Client: The target is a peptidase S24-like protein from Halobacteria: MTRPSPAAALNGVQVGNICDKGNHRIRTGDIAVVYATYYDADGWVVRRVMCDCGSRTIGLPTDGADEVIVEAVWWAGRLVGVKTVDRSRP

The starting nanobody, numbered sequentially along its chain, is: QVQLQESGGGLVQPGGSLRLSCAASGFIFHDYNMSWVRQAPGEGREWVSSIGFYHDSEYYADSVKGRFTIARDNVKNTLYLLMDSLKSDDTAVYYCARADTAGDEDSWGQGTQVTVSS

The two are predicted to dock like this:
């Protein structure tokens, strides 16, 4: 069974408007950098939402989760134009 | 005062192409992310594409990916949307928007009409 791509799963997802890295407010039209994880029970789940200065590189993995960094445009509280920029597992 | 003026719309047959322009003034153009949005008759606004200032990265709605290209010319302070393989579903008024005011409808101009009709 092929799991959905992170871009397909995260497109349209509602997220908060405060950058998790520096408390910068994210507004419609800003680029967001989003860290998400995949577990079989949950699918892709957003863990952190950061502003455009957020890291595009995954740090050390924890718990063996499949992990991704995506870029997206934050539009009225939702992620649009999602594209994957780093991933912990092929 | 921030001013954005769209142009280049028109009537085109399905499969045709258009280039939209957005002339920007009153702000430092190359410091801002820029977006195209569209509104079909009787519909809400739909985000179409954005271009970042920091990485020159481009973002597209799934409905236009592979057919539309966003571009900017920081010398001419102009944003572009190159539209190929146009479909009837692309019929809409197209607006450009600056990132920090994209949520404020009063900051939008009159737009440019694109009509795709056989």
């Amino acid at each position: 069974m092929t799991r959905p791509s992170p871009a397909a799963a995260l497109n349209g997802v509602q997220v908060g408007n405060i950058c998790d890295k520096g408390n910068h407010r994210i507004r419609t039209g800003d680029i967001a950098v989003v860290y998400a994880t995949y577990y079989d029970a949950d699918g892709w789940v957003v863990r952190r939402v950061m502003c455009d200065c957020g890291s595009r590189t995954i740090g050390l993995p924890t718990d063996g989760a499949d992990e991704v960094i995506v870029e997206a445009v934050w539009w009225a509280g939702r992620l649009v134009g999602v594209k994957t920029v780093d991933r912990s597992r092929p | 005062q921030v001013q954005l003026q769209e142009s280049g719309g028109g009537l085109v047959q399905p499969g045709g192409s258009l280039r939209l322009s957005c002339a920007a003034s009153g702000f430092i153009f190359h410091d801002y992310n820029m977006s195209w949005v569209r509104q079909a008759p009787g519909e809400g606004r739909e985000w179409v594409s954005s271009i970042g200032f920091y990485h020159d990265s481009e973002y597209y709605a799934d409905s236009v990916k592979g057919r539309f290209t966003i571009a900017r010319d920081n010398v001419k302070n102009t944003l572009y949307l190159l539209m190929d393989s146009l479909k009837s579903d692309d019929t809409a008024v197209y607006y450009c928007a600056r990132a920090d005011t994209a949520g404020d409808e009063d900051s939008w101009g009159q737009g440019t009409q694109v009509t795709v009709s056989s």

Where do they meet?

Consultant: Mostly on the target's strands. Binder S35, V37 and W47 surround target W75, while binder Y59 lies across target I31, E71, V73 and K83. CDR3 reaches target T28 and G29. Every structure and binding effect here comes from computation rather than experiment.

Client: Taking that as the baseline, how does G52N with D100K rank?

Consultant: They look equivalent in predicted binding, so the baseline stays. In CDR2, N52 settles against target I31 and hydrogen-bonds to target D52, without evident benefit. In CDR3, position 100 only grazes target R27 and T28 with either charge.

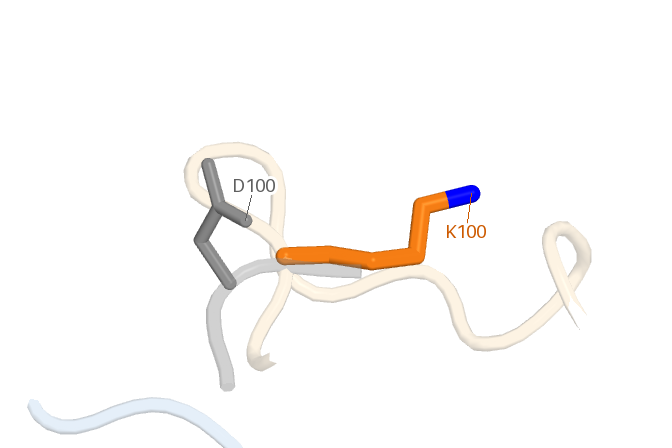
D100K, with the old side chain gray and the new orange; target residues, otherwise blue, are too distant to appear. The close-ups each come from a single predicted structure, whose polar contacts are dashed; the discussion ignores those that don't recur across predictions.

Client: Would you expect weaker binding from G52L, Y59W and A99G?

Consultant: Yes, far weaker binding is expected, and no reliable pose emerges. Tryptophan lacks the hydroxyl that Y59 in CDR2 can offer target E71, and glycine removes the CDR3 methyl beside target G29. Either could matter, as could the bulkier L52.

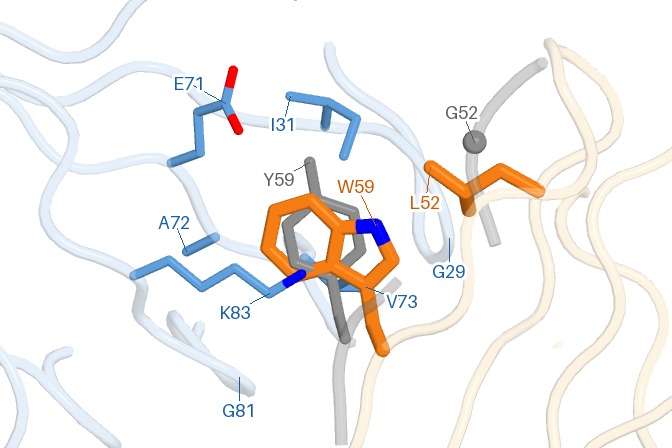
Y59W and G52L, with target I31, E71, V73 and K83.

Client: Do S50Y, H55Q and Y59W make a better binder?

Consultant: No, a much worse one is predicted, with no dependable placement. Within CDR2, S50 skims target V73 and H55 has no lasting contact. Y59W recurs, which casts suspicion on it, but tyrosine at 50 might also crowd the interface.

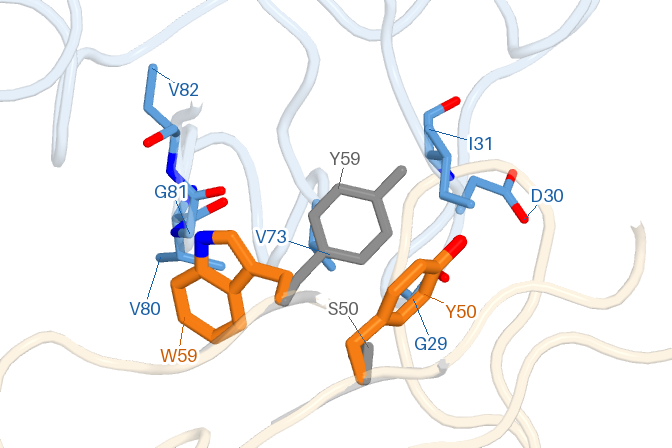
Y59W and S50Y on the baseline's pose, with target I31, V73 and V80.

Client: Is complex formation favoured by G52R, S57G and A99V?

Consultant: It is strongly disfavoured in the model. The original small residues sit near target I31, E71 and G29, so arginine and valine may not fit. Without a trustworthy pose, that remains a guess.

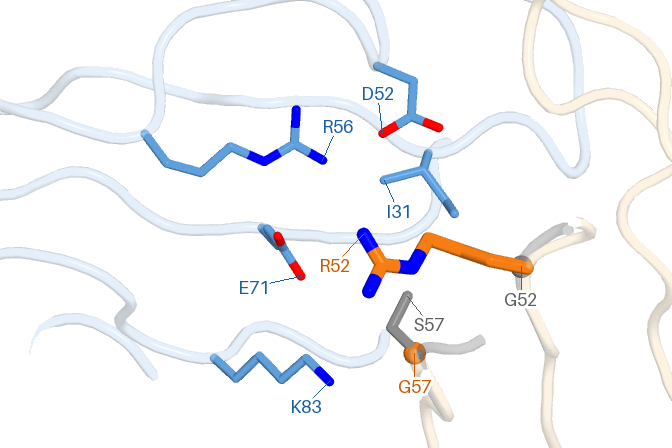
G52R and S57G on the baseline's pose, with target I31, D52, R56 and E71.

Client: Which binds more strongly, the baseline or Y54L with E58T?

Consultant: The variant is predicted stronger and becomes the baseline. In CDR2, L54 rests against target D52, which tyrosine only brushes. T58 keeps the backbone hydrogen bond to target K83. Closer packing or shedding a negative charge may help; this step cannot separate them.

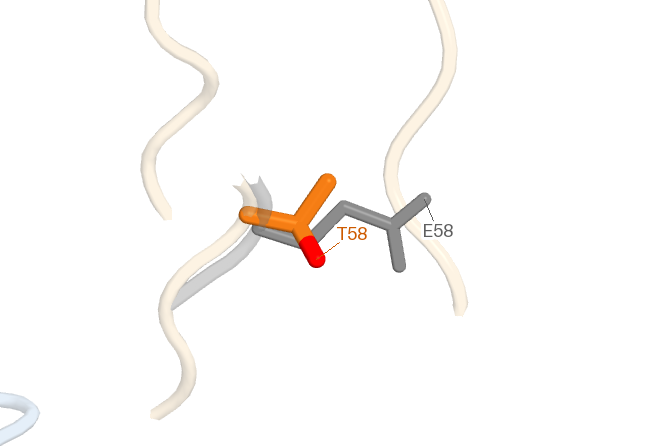
E58T, with no target residue near enough to draw.

Client: Should A99D with G103T weaken binding?

Consultant: Yes, weaker binding is anticipated. D99 still meets target G29 but brings its negative charge close to target D30. That repulsion plausibly outweighs the closer contact T103 makes with target T28.

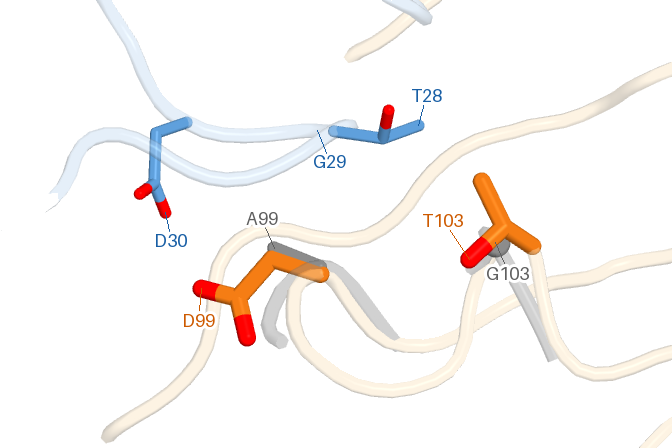
A99D and G103T, with target T28, G29 and D30.

Client: Is the binder improved by S50H, L54Y and D100L?

Consultant: No, it is predicted to be far worse, with no convincing pose. This step undoes the leucine against target D52, enlarges the serine now against target V73, and removes an acid near target R27. The blame cannot be apportioned.

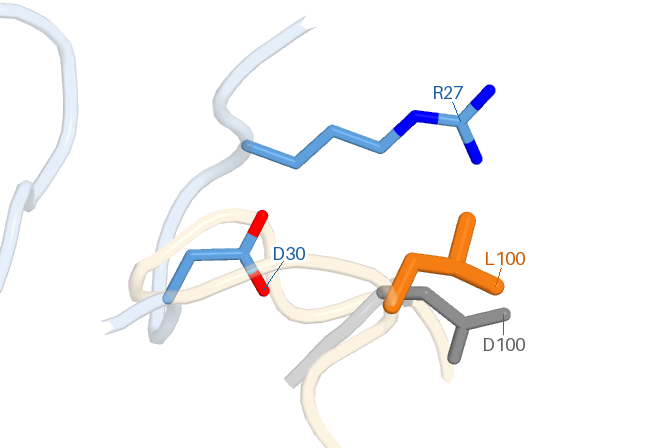
D100L on the baseline's pose, with target R27 and D30.

Client: Do A99P, T101D and G103T favour or disfavour the complex?

Consultant: They favour it in the prediction, and all are carried forward. P99 extends the contact at target G29 to R27 and D30, and may stiffen CDR3. Previously unengaged, position 101 forms a salt bridge with target R25. Binder N33 gains a hydrogen bond to target D30, although binder A102 leaves target W75. T103 has no stable contact.

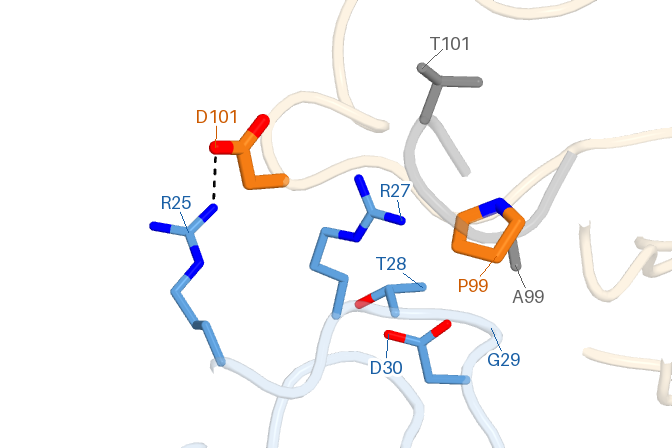
A99P and T101D, with target R25, R27, G29 and D30.

Client: How do L54K, D104G and D106A rank against that baseline?

Consultant: The variant appears stronger in the model and becomes the baseline. G104 makes a backbone-to-backbone hydrogen bond with target T28, where aspartate has no steady contact; glycine's flexibility may allow it. Binder D101 gains a salt bridge with target R27 and a backbone hydrogen bond to target R25. K54 eases away from target D52, and A106 just reaches target T28 and W75.

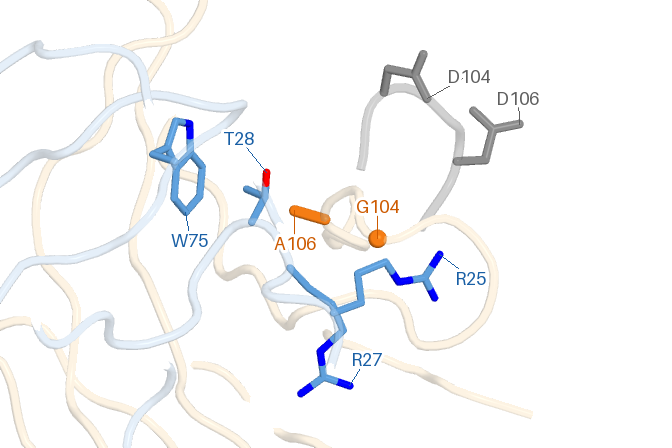
D104G and D106A, with the old binder laid on the new pose beside target R25, R27, T28 and W75.

Client: Would you anticipate poorer binding with Y32W and S35D?

Consultant: Yes, much poorer binding is anticipated. In CDR1, W32 loses a glancing contact with target R27. D35 stays against target W75, where burying a charge is probably costly. Binder N33 also loses its hydrogen bond to target D30, and binder S50 and P99 lose some packing.

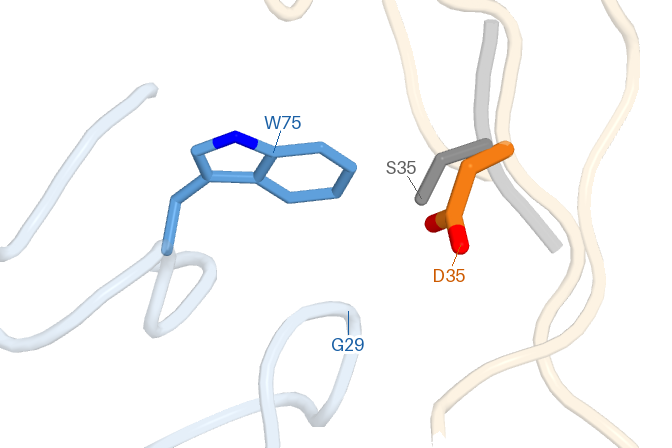
S35D, with target G29 and W75.

Client: Do K54R, D100E and T103S give a better binder?

Consultant: No, a worse one is predicted. R54 gains a salt bridge with target D52, and E100 stays peripheral. S103 makes a backbone hydrogen bond to target R25 while binder D101 loses its own. These contacts do not clearly explain the decline.

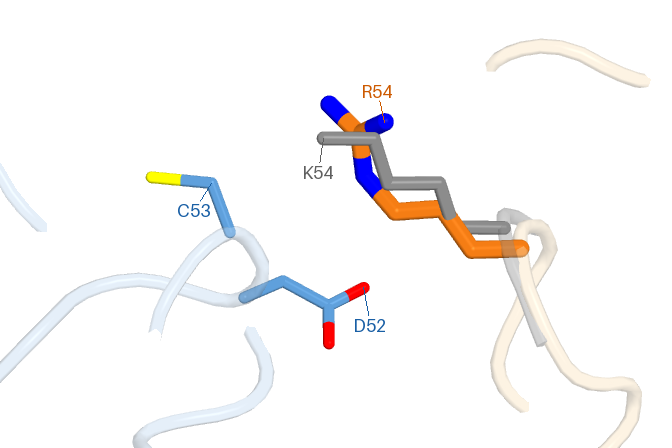
K54R, with target D52 and C53.

Client: Is the complex favoured by K54R, P99A and G104D?

Consultant: It is heavily disfavoured in the prediction. R54 again pairs with target D52, but A99 loses target R27 and D104 loses the backbone bond to target T28. Hydrogen bonds from binder N33 and D101 also go, suggesting a wider loosening.

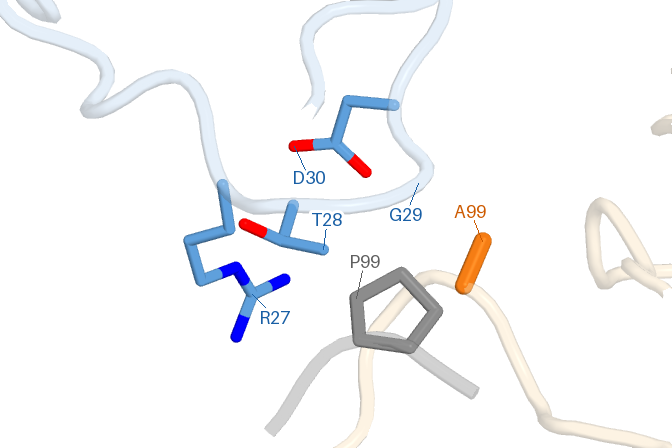
P99A, with target R27, T28, G29 and D30.

Client: And how do P99A and G104D alone rank?

Consultant: The baseline is predicted to bind more strongly. A99 keeps target R27 but loses G29, and binder N33 loses its bond to target D30. D104 gains a salt bridge with target R25 and bonds through backbone to T28, apparently without compensating. The drop is smaller than in the previous step, implying that K54R hurts in this background.

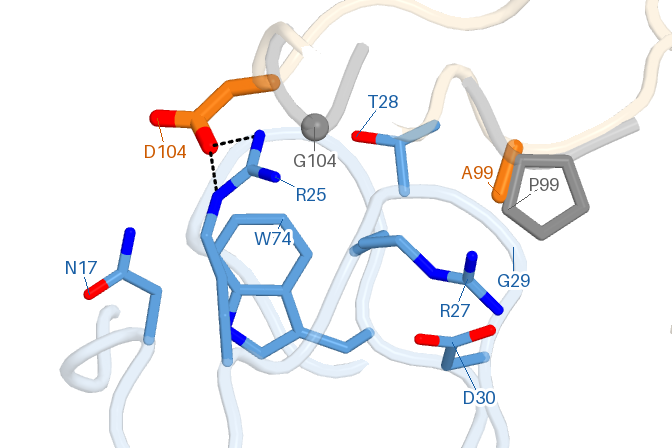
P99A and G104D, with target R25, R27, T28 and G29.

Client: Would Y32D, S35R and H55Y be expected to bind less well?

Consultant: Yes, far weaker binding is expected, with no credible pose. Arginine may be too large for serine's place against target W75. The effects of replacing Y32, near target R27, and H55, near target D52 and R56, cannot be separated from that.

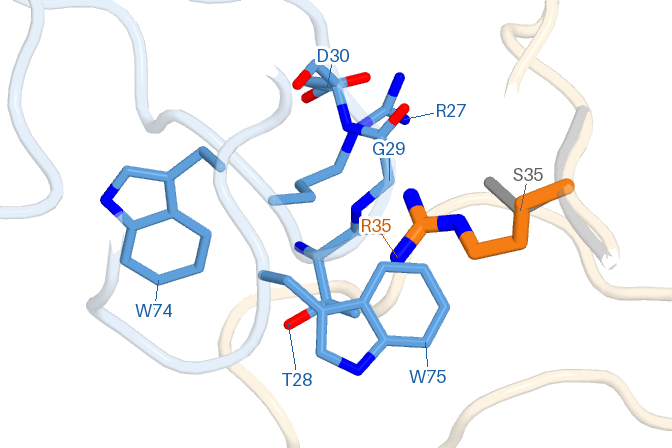
S35R on the baseline's pose, with target G29, W74 and W75.

Client: Do P99L, D100K and E105P improve the binder?

Consultant: No, it is modelled as much worse. L99 shifts from target R27 towards T28 and W75, K100 drifts from the target's arginines, and P105 loses a faint contact with target T28. Binder D101 loses its backbone bond to target R25. A reshaped, less acidic CDR3 probably suits this basic patch poorly.

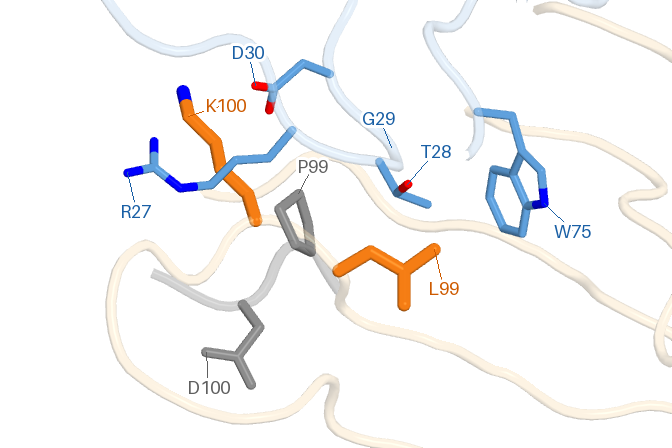
P99L and D100K, with target R27, T28, D30 and W75.

Client: Is complex formation favoured or disfavoured by Y32Q, S35T and G52F?

Consultant: Disfavoured, by prediction. F52 adds packing against target I31 and D52, and T35 keeps target W75, but Q32 leaves target R27 and binder N33 leaves target I31. Phenylalanine may displace its neighbour, though the cause is unclear.

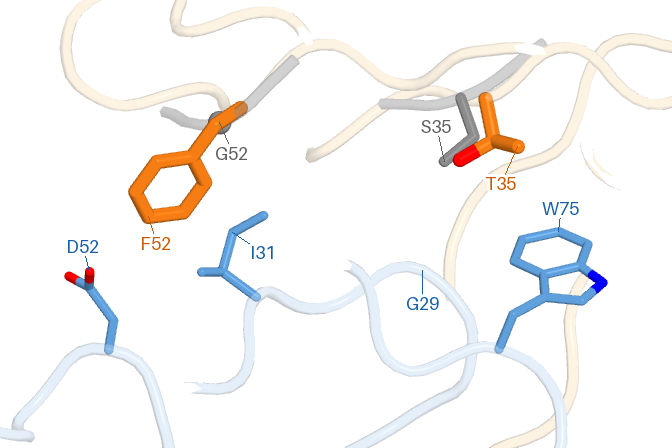
S35T and G52F, with target G29, I31, D52 and W75.

Client: Which design comes out best?

Consultant: The baseline from the ninth step, predicted to bind far better than the start, with a confidently modelled interface. It carries Y54K, E58T, A99P, T101D, G103T, D104G and D106A: QVQLQESGGGLVQPGGSLRLSCAASGFIFHDYNMSWVRQAPGEGREWVSSIGFKHDSTYYADSVKGRFTIARDNVKNTLYLLMDSLKSDDTAVYYCARPDDATGEASWGQGTQVTVSS

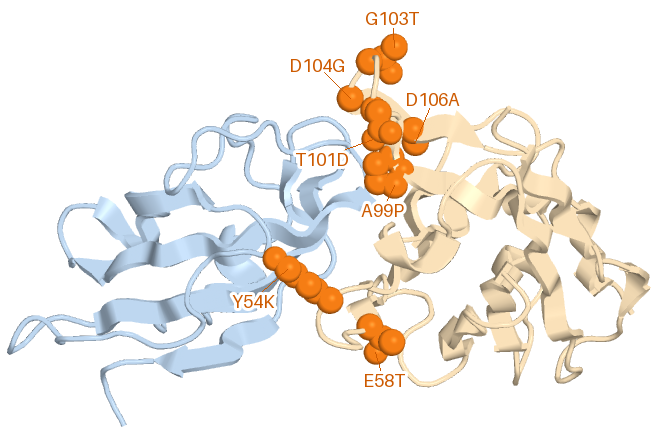
The final complex, with the target pale blue, the binder pale orange and the changed side chains as orange spheres.

Client: What does this target want from a binder?

Consultant: The predictions favour a hydrophobic framework face, with binder V37 and W47 against target W75, and small serines at 35 and 50. In CDR2, they favour Y59, which combines aromatic packing with a hydrogen bond to target E71, beside a backbone bond from position 58 to target K83. In CDR3, they favour proline at 99, an acid at 101 for target R25 and R27, and glycine at 104 against target T28, supported by binder N33 bonding to target D30.

They argue against an acid at 99, charge at 35, bulk at 50 or 52, arginine at 54 and tryptophan at 59. Because the changes come in groups, these preferences are inferences. They also show that a new salt bridge or hydrogen bond need not improve predicted binding, especially when established contacts disappear with it.